A tryptophan followed by a cysteine and then a second tryptophan gives this target its most distinctive patch: broad, aromatic and mostly greasy, with tyrosines nearby and acidic residues around its edges. It belongs to a Knr4/Smi1-like domain-containing protein from Sphingomonadales, and the binder is an 85-residue minibinder. The structures and the effects described here are all computer predictions, judged at the modelled interface; nothing was measured.

Target sequence: MGVSDRYVGWKKQQLRWFNSPDGRQYGGACQTSVENLEKRYSISIPLDFKEYLLKAVPGSGTDLMDNDYFDWWPIDRIKNIPDEYEHEINNPEIAESAPKYLFFADYLIWCWAWAICCDVGPNYGKVVVIDGNDRFVADSFDAFVDMALTDVDALS

Starting binder sequence: DEVEMEMLFDLDKKEAHVEVERDNDNREIVAQLADMFQKLLKKPHRKSREREFTMYVDDDEYEVTITIELYDDGKVARARVERVE

Predicted complex (target, then binder):
């Protein structure tokens, strides 16, 4: 079962818990939107995260915060670290490629947020948390989703 | 919509102040908000923020507004909870 199928199943279950209308579309973003994001930041989006963006990323609409209070961003909200975050990254390994990281979700009211490395190299595809103790939390987006399903506290 | 509860949490002193306006069943809402706010204690708060979202308790729908407020002398998280009829 691919990452987008697990994410969609998990997200639909979370919406049941919120008892909210399905205001957002779960069918992902169009290919052009993904290509524009890559062009905007001069990045190569990792394949597992690209699959998520194409198949499962929420559309614009009402707030569909999940039961762990994670807000998963629609593609038009996704920004790189410099565009979104006004403070210094206090991990040099992350800071080195900060413009090539994409934030994709936050906790509650941006108490912290997660970003994925789109810089081809040793950290390509890894997920970080930016919370004032900025650090790597997953080796890939696929691993991040598995942790969200099984051990959510490890992600922060 | 009518306000059910306001909760203020002093992020510096780690103290909560709760005012319940209507519903004696607000204990679960207070517990969920307290859990959220305990996580806020771990993180720096560098600017004021506001977020509105929907919470469900026993199939009842609530609109929650959470604010981080920065003052010269402290930081406060505020939750305002309204039942959706």
């Amino acid at each position: 079962m691919g990452v987008s199928d697990r994410y969609v199943g998990w997200k639909k279950q979370q919406l049941r818990w919120f008892n909210s209308p399905d205001g957002r579309q779960y069918g992902g973003a169009c290919q052009t939107s993904v290509e524009n994001l890559e062009k905007r930041y001069s990045i190569s989006i990792p394949l597992d995260f690209k699959e998520y963006l194409l198949k499962a990323v929420p559309g614009s609409g009402t707030d569909l915060m999940d039961n762990d209070y994670f807000d998963w961003w629609p593609i038009d909200r996704i920004k790189n670290i410099p565009d979104e975050y006004e403070h210094e990254i206090n991990n040099p390994e992350i800071a080195e490629s900060a413009p090539k990281y994409l934030f994709f979700a936050d906790y509650l009211i941006w108490c912290w947020a997660w970003a994925i490395c789109c810089d081809v190299g040793p950290n390509y595809g890894k997920v970080v948390v930016i919370d004032g103790n900025d650090r790597f939390v997953a080796d890939s987006f696929d691993a991040f989703v598995d942790m969200a399903l099984t051990d959510v506290d490890a992600l922060s | 919509d009518e306000v059910e509860m306001e909760m203020l949490f002093d992020l510096d002193k780690k103290e909560a102040h709760v005012e319940v306006e209507r519903d004696n069943d607000n204990r679960e809402i207070v517990a969920q908000l307290a859990d959220m706010f305990q996580k806020l204690l771990k993180k720096p708060h560098r600017k004021s923020r506001e977020r509105e979202f929907t919470m469900y308790v026993d199939d009842d729908e609530y609109e929650v507004t959470i604010t981080i407020e920065l003052y010269d002398d402290g930081k406060v998280a505020r939750a305002r909870v309204e039942r959706v009829e």

The two tryptophans are the target's Trp110 and Trp112, on either side of Cys111. In the starting model, the binder covered them with its first helix, the loop after it and two strands. Leu40 of the helix packed on Cys111, Lys39 on Tyr107 and Trp112, and Met36 on Tyr69 and Leu108. In the loop, Lys43 paired with Asp131 and Lys47 with Glu86. On the third strand, Arg49 lay over Ile109 and Trp110, while Arg51 paired with Asp71. On the fourth, Ile66 and Ile68 packed on Ile109.

The first mutant was L40R, a change in the helix facing the center of the patch. It was predicted to be damaging, so the starting design was kept. Leu40 had rested on the target's Cys111, whereas the model of the mutant was too uncertain to show where Arg40 went. A likely reason is that a long, charged side chain suits this nonpolar spot poorly.

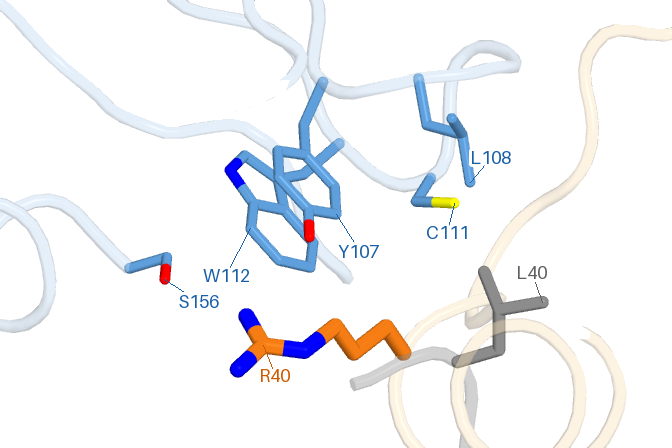
L40R, with the old side chain in gray, the new one in orange and the target's Tyr107, Leu108, Cys111 and Trp112 among the residues in blue. The close-ups each come from a single predicted structure, whose polar contacts are dashed; the text follows the consensus of the predictions, so the two can differ.

M36R+E52S came next, pairing a helix change with one on the third strand. This mutant was predicted to bind more weakly than the starting design, which remained the best design so far. Met36 had packed on the target's Tyr69 and Leu108, while Glu52 had only grazed Asp63. Neither new side chain could be placed reliably. Putting a charge where methionine met greasy surface may have hurt, but the two changes were not separated.

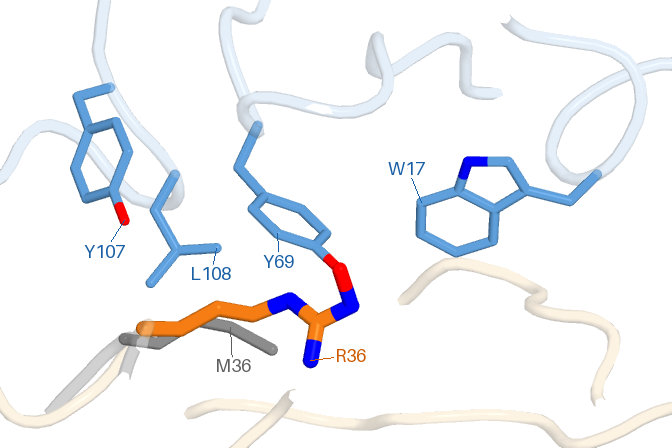
M36R beside the target's Trp17, Tyr69, Tyr107 and Leu108.

P44D+R51H altered the loop and the third strand together. The pair was predicted to weaken binding, and it was not carried forward. Pro44 had packed on the target's Gly132. Arg51 had done more: a salt bridge with Asp71, a side-chain hydrogen bond to the backbone of Leu108, and packing on Met65 and Ile109. The mutant's contacts could not be read with confidence. Histidine is shorter than arginine and often uncharged, so it may have served Asp71 less well, though Asp44 could equally share the blame.

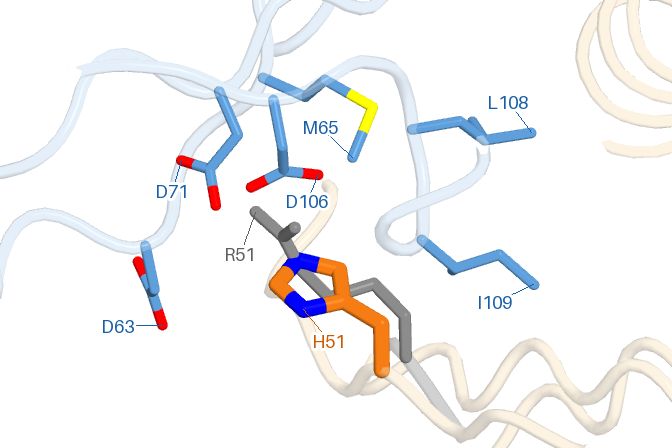
R51H near the target's Asp71, Asp106, Leu108 and Ile109.

K39R+R51K exchanged one basic residue for another at two positions, in the helix and on the third strand. It was predicted to bind more tightly than the starting design and became the best design so far. Arg39 kept the packing of Lys39 on the target's Tyr107 and Trp112 and added salt bridges with Asp68 and Asp153. Lys51 kept the salt bridge with Asp71 but lost the packing on Met65. The added charge pairing at position 39 is a plausible source of the gain, although the changes were made together.

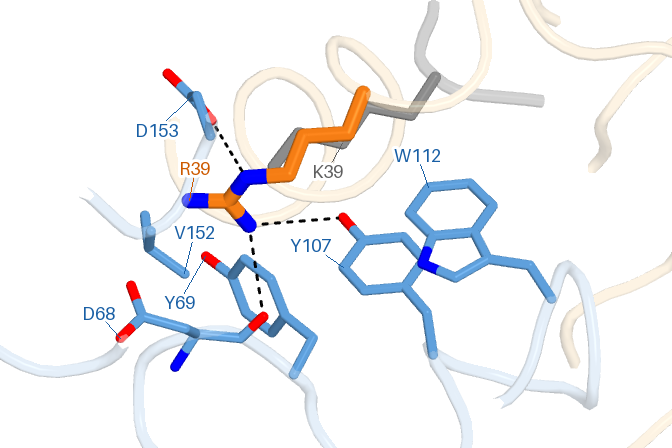
K39R among the target's Asp68, Tyr107, Trp112 and Asp153.

Y56F removed a single hydroxyl from a third-strand tyrosine at the rim of the site. The change was predicted to be tolerated, with no clear gain, so Tyr56 stayed. Tyr56 had packed on the target's Asn19, Ser20 and Pro21; Phe56 kept only the contact with Asn19. Since the ring survived and the outcome hardly moved, the hydroxyl was probably not essential.

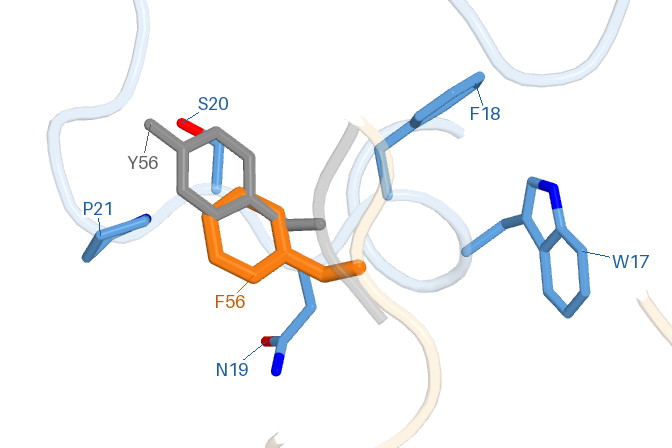
Y56F facing the target's Asn19, Ser20 and Pro21.

K43F replaced a loop lysine with a large aromatic residue. Its predicted binding was about level with the best design so far, which was retained. Lys43 had formed a salt bridge with the target's Asp131 and packed on Trp112, while sitting near the like-charged Arg135. Phe43 gave up the salt bridge and packed on Tyr107, Cys111 and Trp112 instead. New aromatic packing may have roughly paid for the lost charge pair.

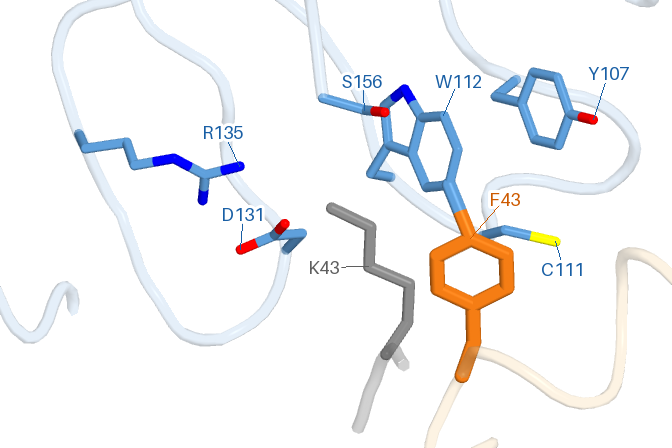
K43F close to the target's Cys111, Trp112, Asp131 and Arg135.

R49M tested an uncharged side chain on the third strand, directly over the patch. The mutant was predicted to bind more weakly, and Arg49 was kept. Both residues packed on the target's Ile109 and Trp110, but Arg49 had also formed a side-chain hydrogen bond to the backbone of Trp110, which Met49 did not. With the packing preserved, the missing polar contact is the likeliest explanation.

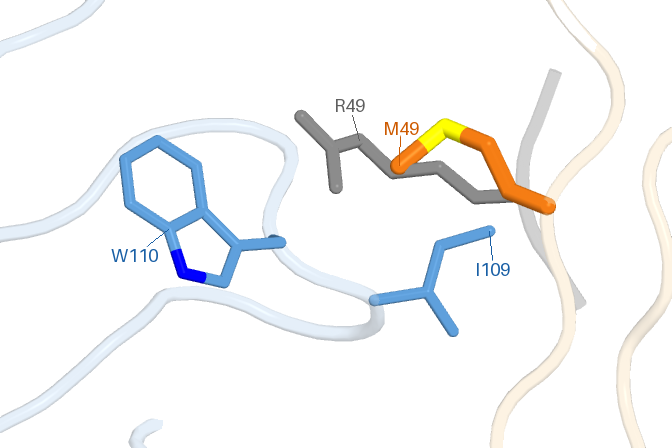
R49M over the target's Ile109 and Trp110.

L40I+K47D combined a subtle change in the helix with a reversal of charge in the loop. Together they were predicted to strengthen binding, and both were carried forward. Ile40 packed on the target's Tyr107, Cys111 and Trp112, just as Leu40 had. Lys47 had paired with Glu86; Asp47 sat near that same acid, an unfavorable neighbor, but hydrogen-bonded to His87 and packed on it. The contact with His87 may have helped, yet a salt bridge was lost, so the contacts do not fully account for the gain or show which change produced it.

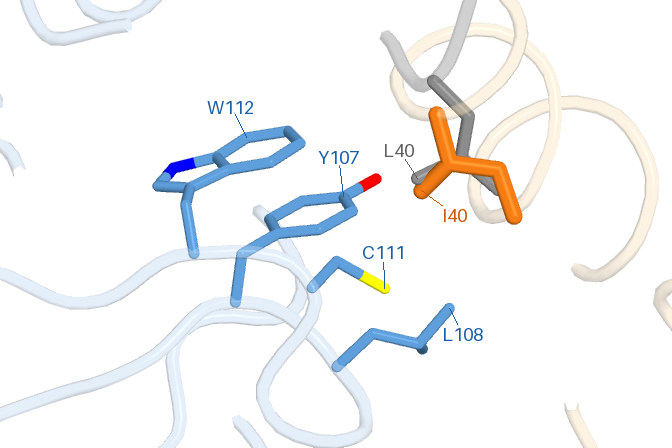
L40I against the target's Tyr107, Leu108, Cys111 and Trp112.

M36F put an aromatic ring in the helix where methionine had been. It was predicted to be tolerated, neither better nor worse to any clear degree, and Met36 remained. Phe36 still packed on the target's Tyr69 and Leu108. The binder shifted in the model, however, and the hydrogen bond from the backbone of residue 36 to Tyr107 disappeared. Both side chains are large and nonpolar, which probably explains why the swap cost so little.

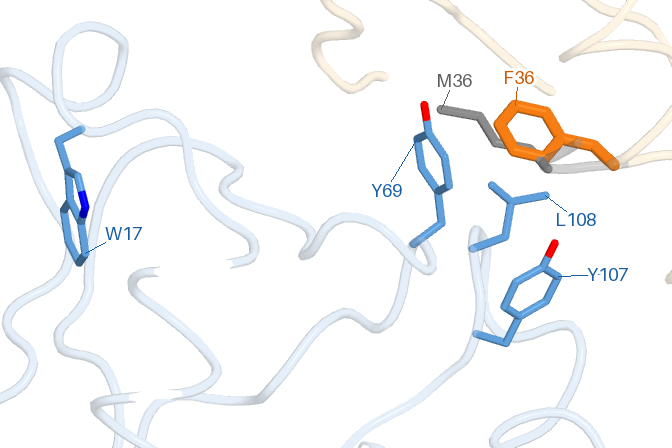
M36F next to the target's Tyr69, Tyr107 and Leu108.

Y56S returned to the rim tyrosine on the third strand, this time removing the whole ring. The change was predicted to be damaging and was dropped. Tyr56 had packed on the target's Asn19 and Ser20, while Ser56 made only a marginal approach to Trp17. As Y56F had been tolerated, the ring itself, rather than its hydroxyl, seems to be what matters here.

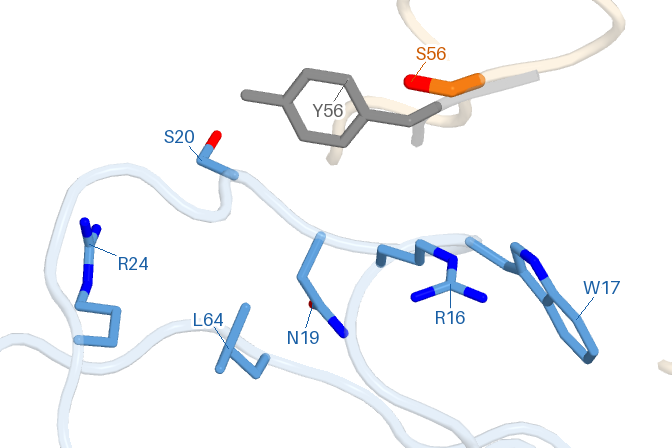
Y56S near the target's Trp17, Asn19 and Ser20.

H45P changed a loop residue that had made no steady contact with the target. The mutant was predicted to be advantageous, and it became the best design so far. Pro45 packed on the target's Ile109 and Cys111, and elsewhere Arg39 gained a hydrogen bond to Tyr107. A small nonpolar side chain suits that greasy pair, which may be why the change helped.

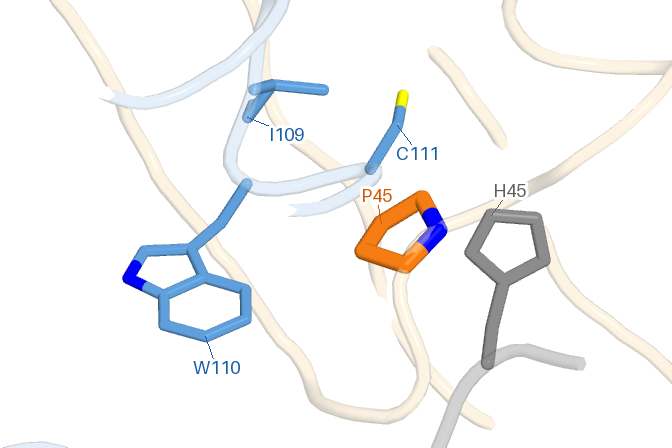
H45P beside the target's Ile109, Trp110 and Cys111, with the old binder laid onto the new pose.

R39E reversed the charge at a helix position already changed once. Predicted binding stayed about the same, and Arg39 was retained. In this background Arg39 packed on the target's Tyr69 and Leu108 and hydrogen-bonded to Tyr107; Glu39 reproduced all of those contacts. That overlap probably explains the tolerance, and it suggests that positive charge was not strictly needed here once the pose had settled this way.

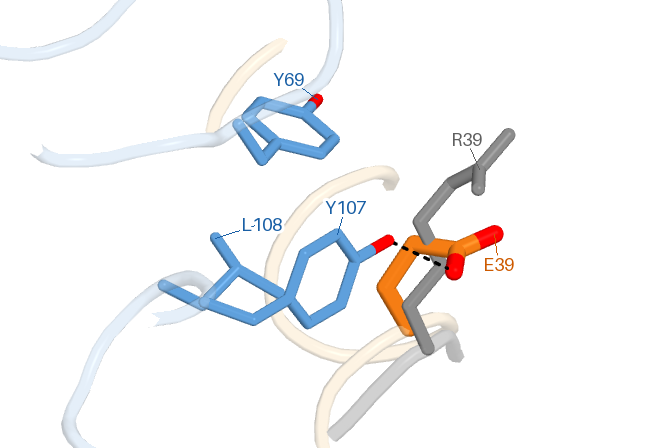
R39E against the target's Tyr69, Tyr107 and Leu108.

R39K+P45Y restored the original lysine in the helix and placed a bulky aromatic in the loop. This mutant was predicted to bind far more weakly, so neither change was kept. Lys39 packed on the target's Trp112 and paired with Asp153, but the hydrogen bond to Tyr107 was gone. Tyr45 kept the contact with Cys111 and lost the one with Ile109, and the whole binder shifted. Tyrosine may simply be too large for the place proline filled, though the pairing leaves the cause open.

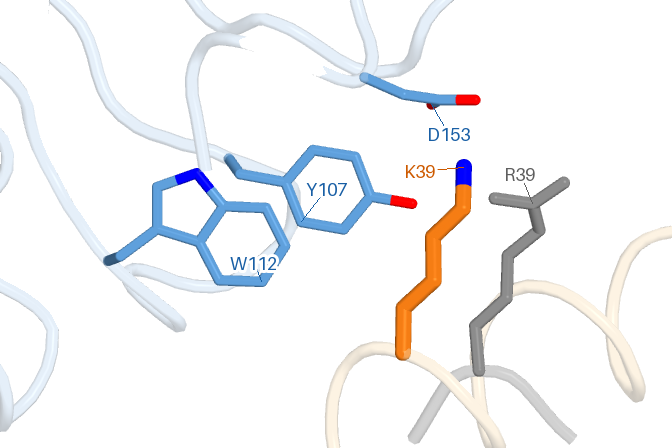
R39K near the target's Tyr107, Trp112 and Asp153, with the old binder laid onto the new pose.

I66L moved one branch point in a fourth-strand side chain. It was predicted to strengthen binding and was carried forward. Ile66 and Leu66 both packed on the target's Ile109, so the listed contacts do not explain the improvement. The two are equally greasy and alike in size, and a better fit in shape is only a possibility.

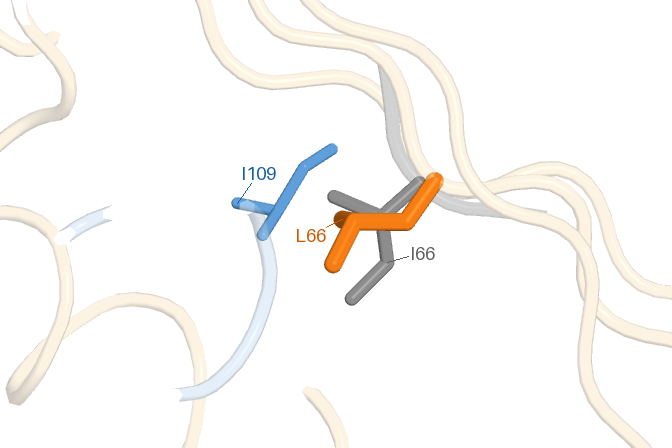
I66L over the target's Ile109.

Q32R+I68Y joined a change near the start of the helix to one on the fourth strand. The mutant was predicted to bind more tightly, and both changes entered the best design so far. Gln32 had packed on the target's Phe18 and hydrogen-bonded to Tyr69; Arg32 packed on Trp17 instead. Ile68 had packed on Ile109, which Tyr68 scarcely reached. Arginine can lie well against an aromatic ring, so Arg32 may have contributed, but the two effects cannot be told apart.

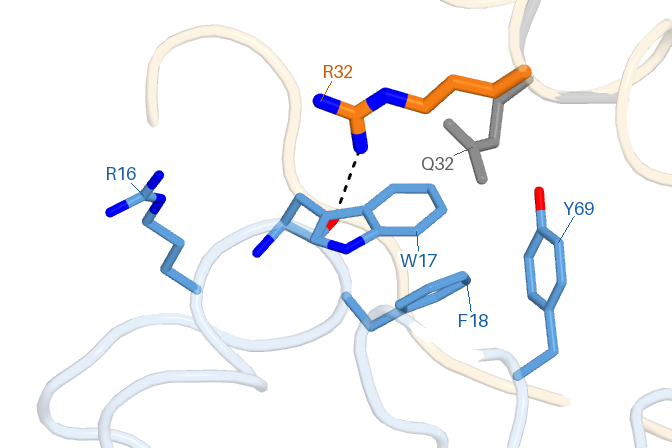
Q32R among the target's Trp17, Phe18 and Tyr69.

D47L+F53L placed leucine at two positions, one in the loop and one on the third strand. The pair was predicted to be damaging, and the best design so far stood. Asp47 had hydrogen-bonded to the target's His87 and packed on it, while Leu47 hardly met it. Leu53 still packed on Met65 and added Phe18. The loss at His87 is therefore the more visible cost, although replacing the aromatic Phe53 may also have mattered.

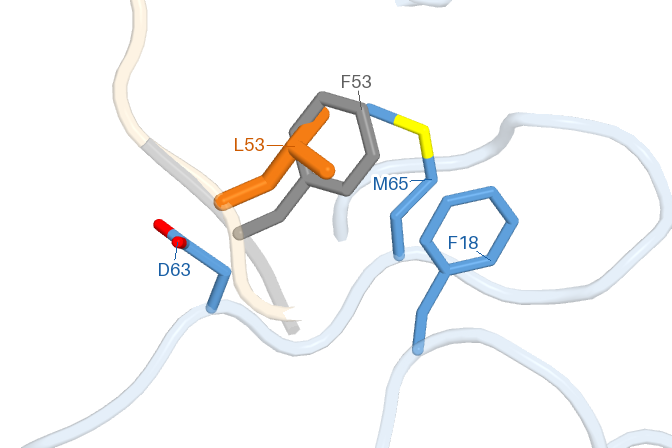
F53L facing the target's Phe18, Asp63 and Met65.

The best design overall was thus the mutant that brought in Q32R+I68Y, on top of K39R+R51K, L40I+K47D, H45P and I66L. It was predicted to bind far more tightly than the starting design.

Final binder sequence: DEVEMEMLFDLDKKEAHVEVERDNDNREIVARLADMFQRILKKPPRDSREKEFTMYVDDDEYEVTLTYELYDDGKVARARVERVE

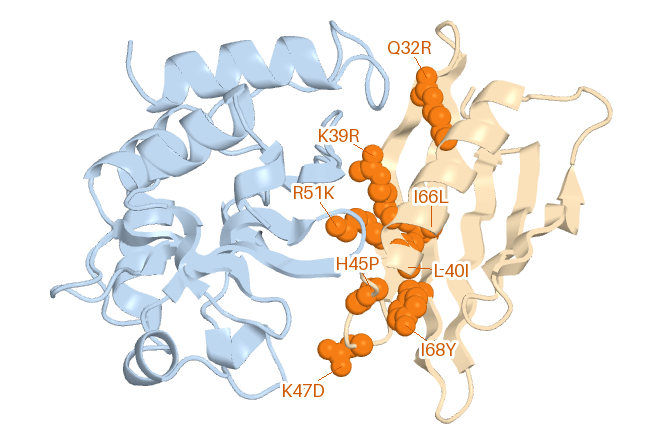
The whole final complex, with the target in pale blue, the binder in pale orange and the side chains that differ from the start as orange spheres.

Taken together, the predictions favor a binder that is greasy at the center and polar where the target offers a partner. Over Tyr69, Leu108, Ile109 and Cys111, the helix should present nonpolar side chains. Position 36 accepted methionine or phenylalanine, and position 40 leucine or isoleucine. Arginine at position 40 was predicted to be damaging, as was arginine at position 36 in a paired mutant. Position 45 favored a compact proline; tyrosine there came with a large predicted loss, though alongside another change. Position 66 favored leucine over isoleucine, for reasons the contacts leave unclear.

Charge and hydrogen bonding matter around this center. Arg49 is worth keeping over Ile109 and Trp110, since matching its packing alone did not suffice. Position 51 should probably carry a long basic side chain to reach Asp71. Position 39 looks more flexible: arginine arrived with a gain, and glutamate was tolerated. At position 43, lysine pairing with Asp131 and phenylalanine packing on Trp112 looked about equally good. Aspartate at position 47 is a reasonable partner for His87, and leucine there is best avoided, although both were tested only in pairs.

At the rim, position 56 needs an aromatic ring, with or without the hydroxyl, and not a small serine. Arginine at position 32 is a promising match for Trp17, but its share of the gain remains unproven. What to avoid, then, is charge buried against the greasy center, bulk where proline fits, and the loss of polar contacts or rings that the surrounding packing does not replace.